# Mutating a nanobody against a STAS domain-containing protein

The target is a STAS domain-containing protein from Micrococcales: MTSTGFNVEHHGTIEVHVDDDRSRVVLHGEIDGARRDEASAALAAVVTAALPVDIETADVTFIDSSGVAFLVQIHAIGADEGFAVRLVEPSEVVVDVLTMIGLDDRFELAAPGRGAAELTTLVG

The starting nanobody, numbered sequentially along its chain: EVQLVESGGGLVQAGGSLRLSCVASGITLEDGLNAWYRQPPGNERDWVATILDDDLHYADSVKGRFTVSRDNAKNTLYLQMNSLEPEDTATYYCWDLQERIWGQGTLVTVSS

Predicted structure:
């Protein structure tokens, strides 16, 4: 006898999928301090793999300083270790925050139908 | 109540220096992400500098002249502005990502 399924809450997730030629870091929902353990695990996986990283943020609905720190950390590790890090199809929430803090041009963008040209126009 | 209060603005001659302060209450800055913006008269707010932990970022127009820093014991964000130019004339605002709030601003006027 179970009572699960009645307590669904809004929340976020951070998942890492390491392929042969890249690591995919998939963010969903609300990315905040509650994701700290998942973020730490993702950072460890990205460092261990040492492959180009695609950060998928299309489904991100909220991001705070913890979430931004995570993105910046992945990028810093990539720069230090010599692998590329890019944002794939970033949601408007992510773009707006990065633009507000002047970090939008730090990330290489890859998005079908929403390319780096759109982000460059917002910056410049 | 969460507040950010800027101070330290004023009139300064070109080539001079000012240090702006942003005191936070109701929120702790130490683990946060904070930015300085400025709004020149008749223009939109422009990003100036960002601090996230030890990571510091600057707009190209202020690199080498401005320094952002944070004193966690005083819960205060600073902007040291050196080699000021008339184009730096603006109301300067601090901003906090965690609460998504602005301060009320402090006016800096740089005369030639």
């Amino acid at each position: 006898m179970t009572s699960t399924g009645f307590n669904v809450e809004h929340h976020g997730t951070i998942e890492v999928h390491v392929d042969d030629d890249r690591s995919r870091v998939v963010l969903h929902g609300e990315i905040d301090g509650a994701r700290r353990d998942e973020a730490s695990a993702a950072l460890a996986a990205v460092v261990t793999a040492a492959l180009p990283v695609d950060i998928e943020t299309a489904d991100v609905t909220f991001i705070d300083s913890s979430g931004v720190a995570f993105l910046v950390q992945i990028h810093a590790i990539g720069a230090d270790e010599g692998f590329a890090v890019r944002l794939v199809e970033p949601s408007e929430v992510v773009v707006d925050v990065l633009t507000m803090i002047g970090l939008d041009d730090r990330f290489e963008l890859a998005a079908p139908g929403r390319g780096a040209a759109e982000l460059t126009t917002l910056v410049g | 109540e969460v507040q950010l209060v800027e101070s330290g603005g004023g009139l300064v001659q070109a080539g001079g220096s000012l240090r702006l302060s942003c005191v936070a209450s109701g929120i702790t800055l130490e683990d946060g992400l904070n930015a300085w913006y400025r709004q020149p008269p008749g223009n939109e707010r422009d990003w100036v500098a960002t601090i996230l932990d030890d990571d510091l970022h600057y707009a190209d127009s202020v690199k080498g002249r401005f320094t952002v820093s944070r004193d966690n014991a005083k819960n205060t964000l600073y902007l040291q502005m050196n080699s000021l130019e008339p184009e730096d004339t603006a109301t300067y605002y601090c901003w906090d990502l965690q609460e998504r709030i602005w301060g009320q601003g402090t006016l800096v006027t740089v005369s030639s």

Every structure here is a computed model, and every binding outcome is a prediction drawn from those models, not a measurement.

1. L52P+L97I ranks far worse than the starting design, which remains the running best. In the starting nanobody, L52 in CDR2 rests against target V68 and A69, and L97 in CDR3 against target D64 and V97. The variant has no reliable docking position. Proline restricts the backbone and isoleucine branches close to it, so either could be responsible.

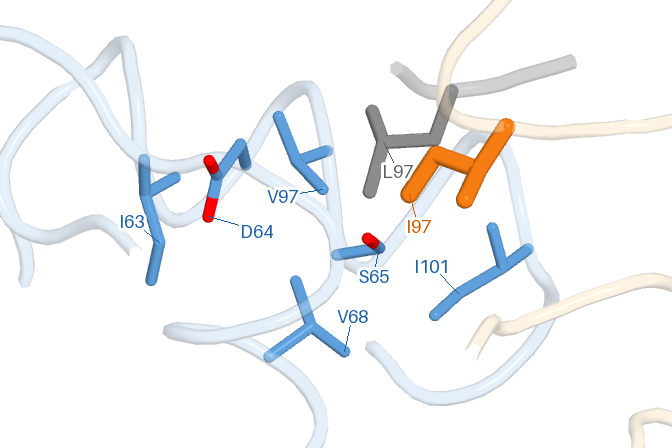
L97I beside target D64, V68, V97 and I101, with the old side chain gray, the new one orange and target residues blue. Only one of the repeated predictions is pictured each time, with dashes for its possible hydrogen bonds; some don't hold up in repeat predictions, and the text doesn't count them.

2. With D53G+H57F, predicted binding improves, and this becomes the running best. Both sit in CDR2, where position 53 has no consistent target contact before or after. H57 lay against target L103 and hydrogen-bonded to R106; phenylalanine gives up that bond and meets V72 as well as L103. A nonpolar ring plausibly suits these greasy neighbors, though the glycine may also contribute.

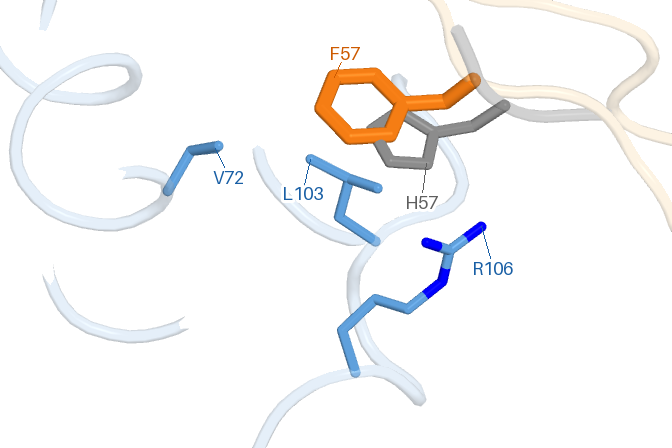
H57F with target V72, L103 and R106.

3. L97V is much less likely to bind, by the model, and is dropped. The leucine lay against target D64 and V97, whereas with valine the nanobody finds no convincing placement. Both are hydrophobic, which suggests that reach or shape matters at this CDR3 position.

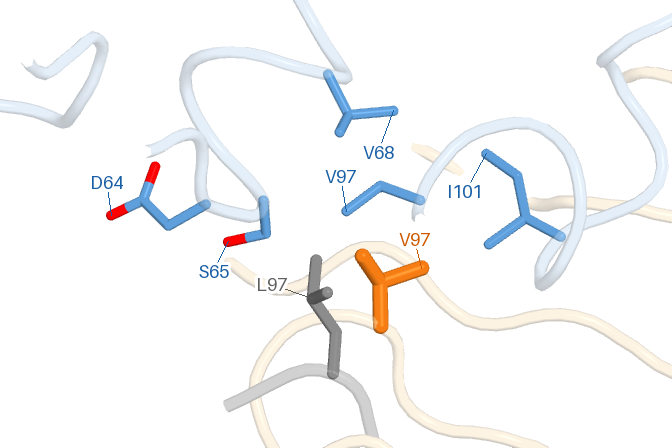
L97V with target D64, S65, V68, V97 and I101.

4. L33Y+L97V also ranks far below the running best. Tyrosine replaces a CDR1 leucine that touches target V68 and I101, and again the model cannot place the nanobody with confidence. L97V did that by itself, so we learn little about the tyrosine.

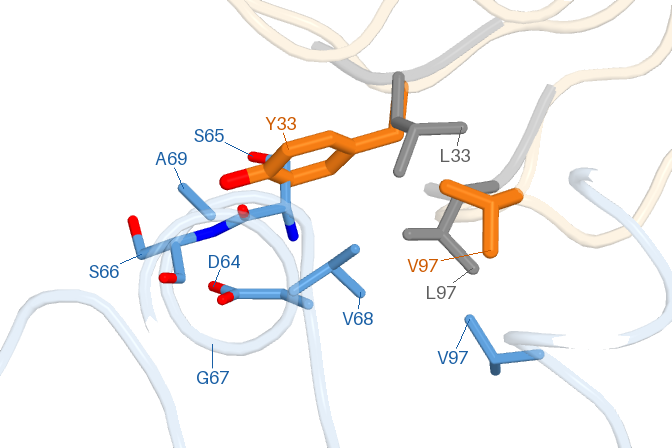
L33Y+L97V laid onto the earlier design's pose, with target D64, S65, V68, A69 and V97.

5. F57Y leaves predicted binding about unchanged, so phenylalanine stays. The CDR2 ring still lies on target L103, with R106 replacing V72 as its other neighbor. The added hydroxyl appears to be tolerated without bringing any benefit.

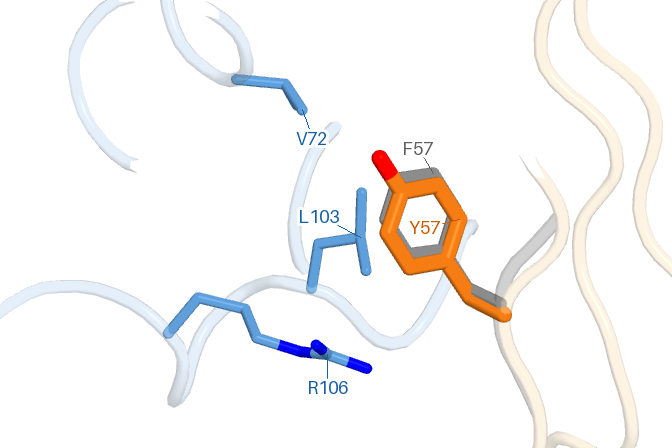
F57Y with target V72, L103 and R106.

6. R100Y ranks about level with the running best and is not kept. This CDR3 arginine hydrogen-bonds to the backbone of target I63, while tyrosine only grazes target V97. That bond is apparently dispensable, or its loss is offset in a way the contacts don't show.

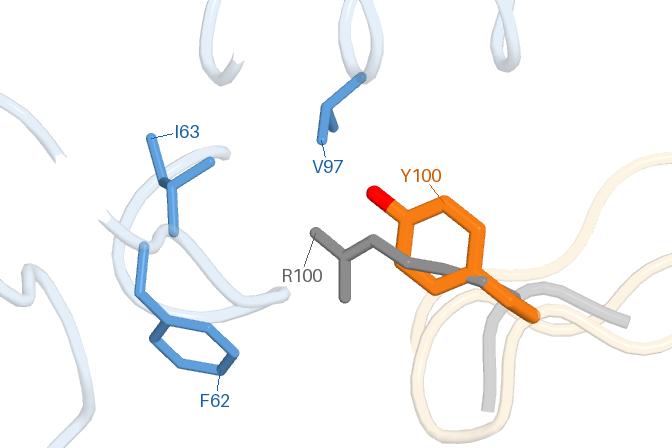
R100Y with target F62, I63 and V97.

7. W95Y sharply reduces predicted binding, and tryptophan is retained. Either ring at this CDR3 position sits against target M100, so the contacts alone don't explain the drop. Tryptophan's broader face may cover the methionine better, or support the surrounding nanobody structure.

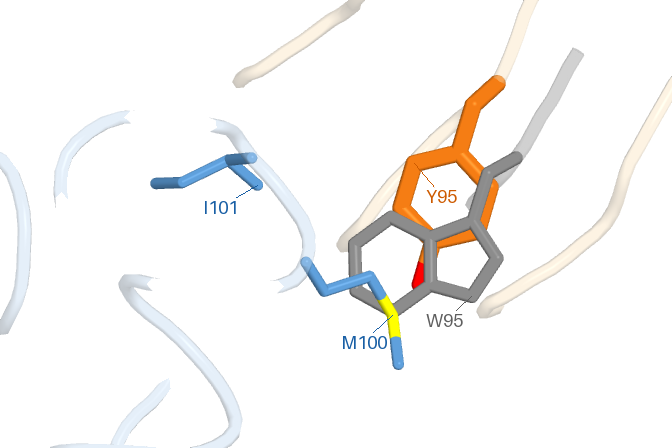
W95Y with target M100 and I101.

8. The modelled interface improves with L33T, making it the new running best. Leucine offered nonpolar contact with target V68 and I101. Threonine lets go of V68 but keeps I101, and hydrogen-bonds to target S65 through both its side chain and its backbone. Nearby, binder L52 trades contact with target S65 for V72. Having both a hydroxyl and a methyl probably suits threonine to a spot between a serine and an isoleucine.

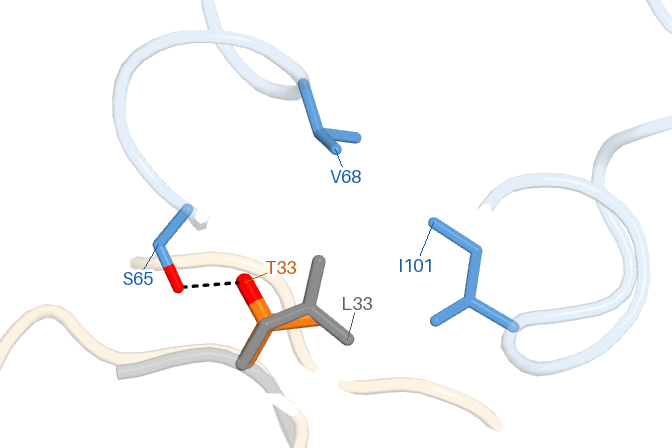
L33T with target S65, V68 and I101.

9. F57L is expected to reduce affinity and is set aside. In the current model the phenylalanine lies against target L103 and R106, but leucine reaches only L103. A flat aromatic face can rest along an arginine side chain, which may be why phenylalanine and tyrosine both fare better here than leucine.

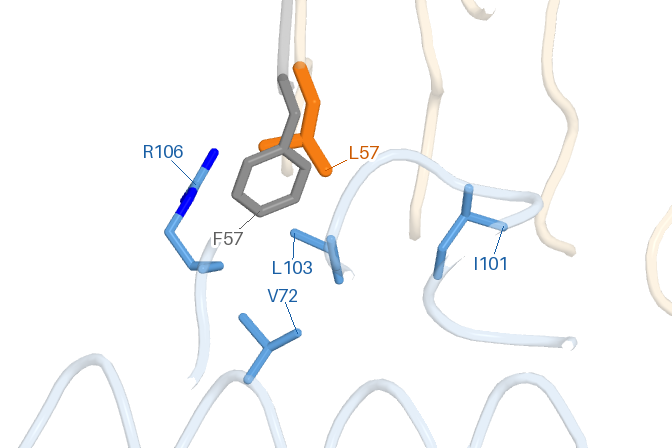
F57L with target V72, I101, L103 and R106.

10. Q98D ranks better and takes over as the running best. The CDR3 glutamine had no lasting target contact, whereas aspartate nestles against target S65 and hydrogen-bonds to its side chain and backbone. There are costs: it brings a negative charge near target D64, binder Y37 loses a hydrogen bond to the backbone of target T99, and binder W95 loses contact with target I101. The carboxylate's grip on the serine seems to outweigh them.

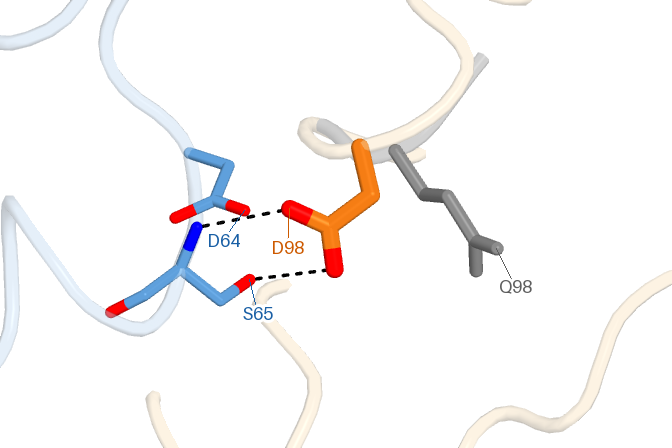
Q98D with target D64 and S65.

11. For L52V+D98G, predicted binding is reduced, so neither mutation is carried forward. Valine keeps the leucine's contacts with target V68 and A69, but glycine abandons the bonds to target S65. Binder D55 and F57 pick up target V72, and the backbone of binder Y58 bonds to target R106, evidently without making up the difference. Losing the aspartate is the likelier cause, though this pair cannot establish it.

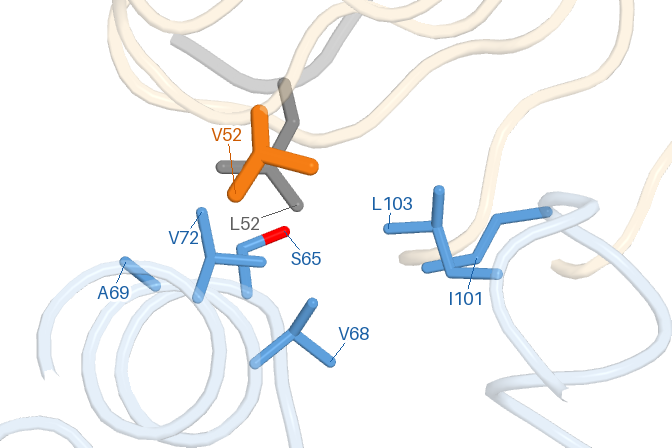
L52V with target V68, A69, V72, I101 and L103.

12. L97F makes the modelled interface deteriorate badly, and leucine stays. The ring keeps target D64 and V97 and adds S65, V68 and I101, while binder W95 regains target I101. Binder R100 loses its bond to target I63, but R100Y gave that up with little effect. Touching more of the target need not mean fitting it better, and the ring may simply be the wrong shape for this space.

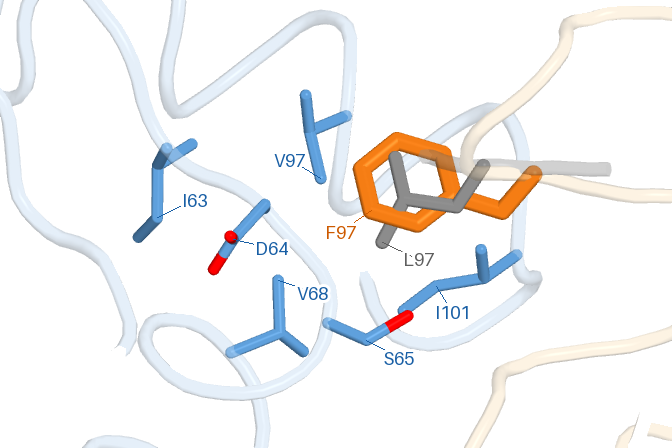
L97F with target I63, D64, S65, V68, V97 and I101.

13. D98G on its own ranks worse, leaving the running best as it is. Removing the side chain relieves the like-charge pairing with target D64 but also ends all steady contact with S65. This supports the idea that the serine bonds are worth the repulsion, and it could account for the result of variant 11.

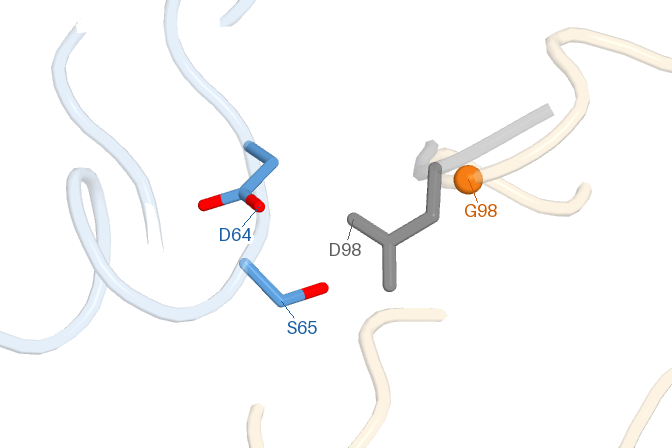
D98G with target D64 and S65.

14. F57S+L97F is less likely to bind, by the model, and is discarded. Serine swaps the ring's packing on target L103 and R106 for a hydrogen bond to R106, and binder D55 gains a salt bridge to that arginine and contact with target V72. Binder F97 again spreads onto target S65 and I101, and the bond to target I63 is again lost. The decline is milder than with L97F alone, perhaps because the new CDR2 contacts partly compensate.

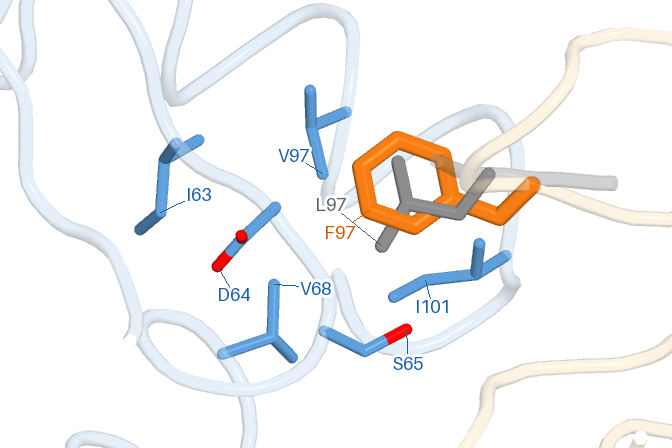
L97F with target I63, D64, S65, V68, V97 and I101.

15. L52R+L97K is expected to reduce affinity greatly, so both leucines are kept. Binder L52 lay on target V68 and A69, and L97 on target D64 and V97; the variant has no trustworthy bound arrangement. Although lysine could in principle pair with D64, putting long, charged side chains on largely nonpolar surface is probably costly. Their separate effects are unknown.

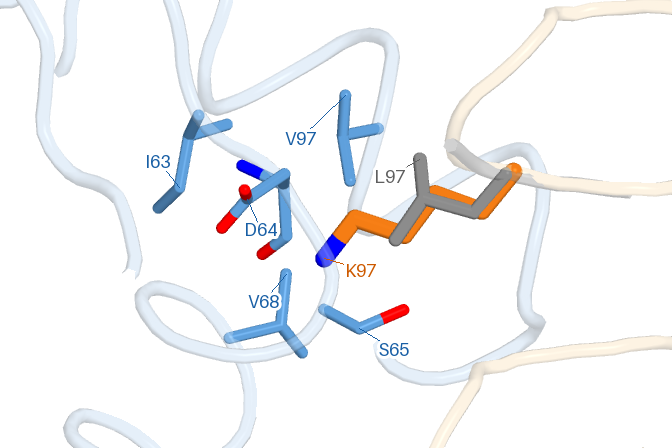
L97K laid onto the earlier design's pose, with target I63, D64, S65, V68 and V97.

16. With D31E+L52M the ranking barely moves, and the running best stands. Either acid at position 31 in CDR1 only brushes target S65. Methionine preserves the leucine's contacts with target V68 and A69 and extends to V72, suggesting that position 52 can accommodate another flexible hydrophobic residue.

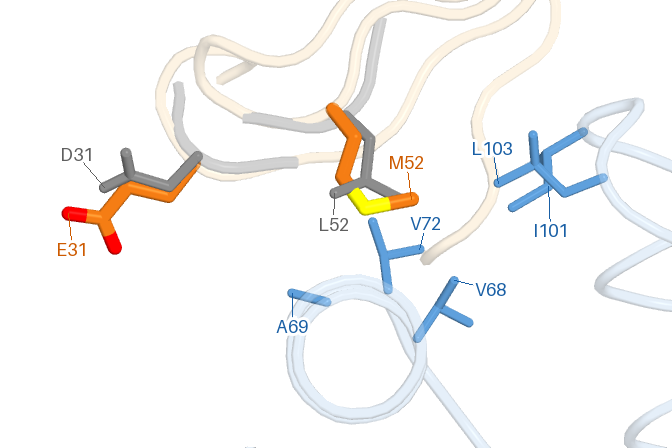
D31E+L52M with target V68, A69, V72, I101 and L103.

17. Predicted binding falls steeply with L97N, which is not adopted. Asparagine loses the leucine's contacts with target D64 and V97 and touches only I101. Its outline resembles leucine's, but its polar amide is presumably a poor partner for the target's valine and isoleucine.

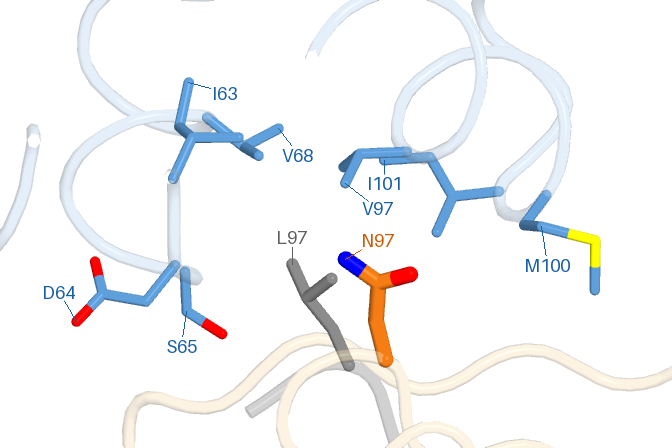
L97N with target D64, S65, V97, M100 and I101.

18. A35R+L97M ranks far worse and is left behind. At the end of CDR1, an alanine that just skimmed target M100 becomes an arginine that lies on target I101 and bonds to its backbone. Methionine keeps target D64 and V97 and adds S65, M100 and I101. Meanwhile, in the nanobody framework, Y37 stops packing on target M100, and W47 loses both its packing and its backbone bond with target I101. The bulky arginine may be displacing them, but neither mutation was tried alone.

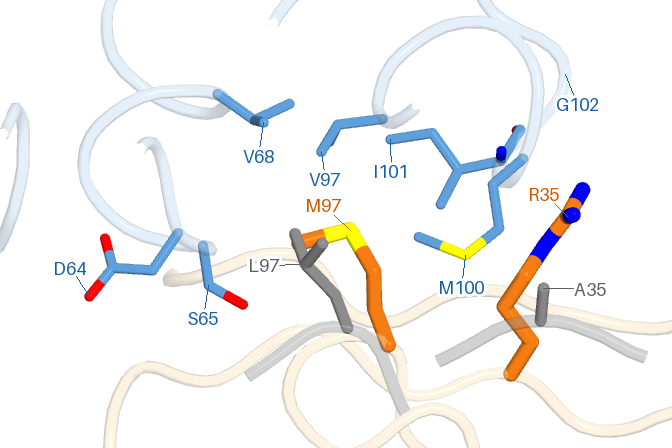
A35R+L97M with target D64, S65, V97, M100, I101 and G102.

19. The modelled interface deteriorates with L52I+L97I, and the running best holds. Binder I52 still covers target V68 and A69. Binder I97 keeps target V97 but exchanges D64 for S65, and binder T33 loses contact with target I101. The composition is identical, so branching is the likely issue, with the contact changes pointing tentatively to position 97.

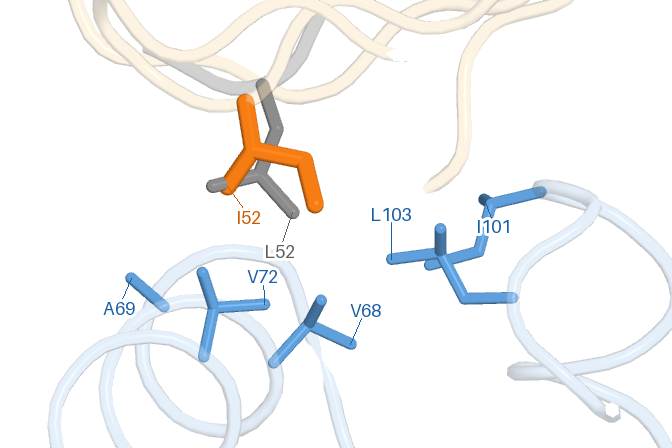
L52I with target V68, A69, V72, I101 and L103.

The best design overall is variant 10, which carries L33T+D53G+H57F+Q98D. It ranks far better than the start, and its interface is predicted with confidence.

Its sequence is: EVQLVESGGGLVQAGGSLRLSCVASGITLEDGTNAWYRQPPGNERDWVATILGDDLFYADSVKGRFTVSRDNAKNTLYLQMNSLEPEDTATYYCWDLDERIWGQGTLVTVSS

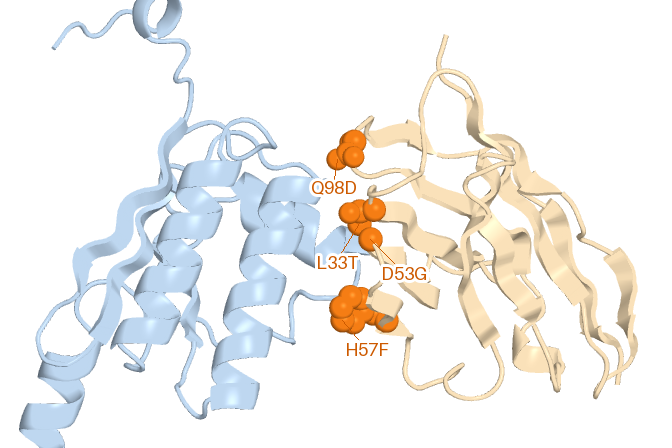
The whole final complex, with the target pale blue, the nanobody pale orange and the side chains that differ from the start as orange spheres.

The predictions favor a binder that covers this target's hydrophobic helical surface and supplies hydrogen bonds at its edge. Target M100 and I101 form the center. Binder Y37, W95 and W102 surround the methionine, W47 and T50 meet the isoleucine, and Y37, W47 and T50 also bond to the backbone of this stretch. Position 95 prefers tryptophan to tyrosine, and a small residue at 35 is the safer choice.

Binder position 97, against target D64 and V97, calls for leucine: every variant that replaced it ranked lower, and valine, phenylalanine and asparagine each did so sharply on their own. Position 52, over target V68 and A69, suits leucine or apparently methionine. Position 57, against target L103 and R106, favors phenylalanine or tyrosine over leucine.

Target S65 rewards short polar partners, threonine at binder position 33 and aspartate at 98, even with target D64 close by. The bond from binder R100 to target I63 looks optional. The models argue against stripping away the serine's partners, putting charged or polar residues in place of the leucines, and adding bulk just to touch more of the target.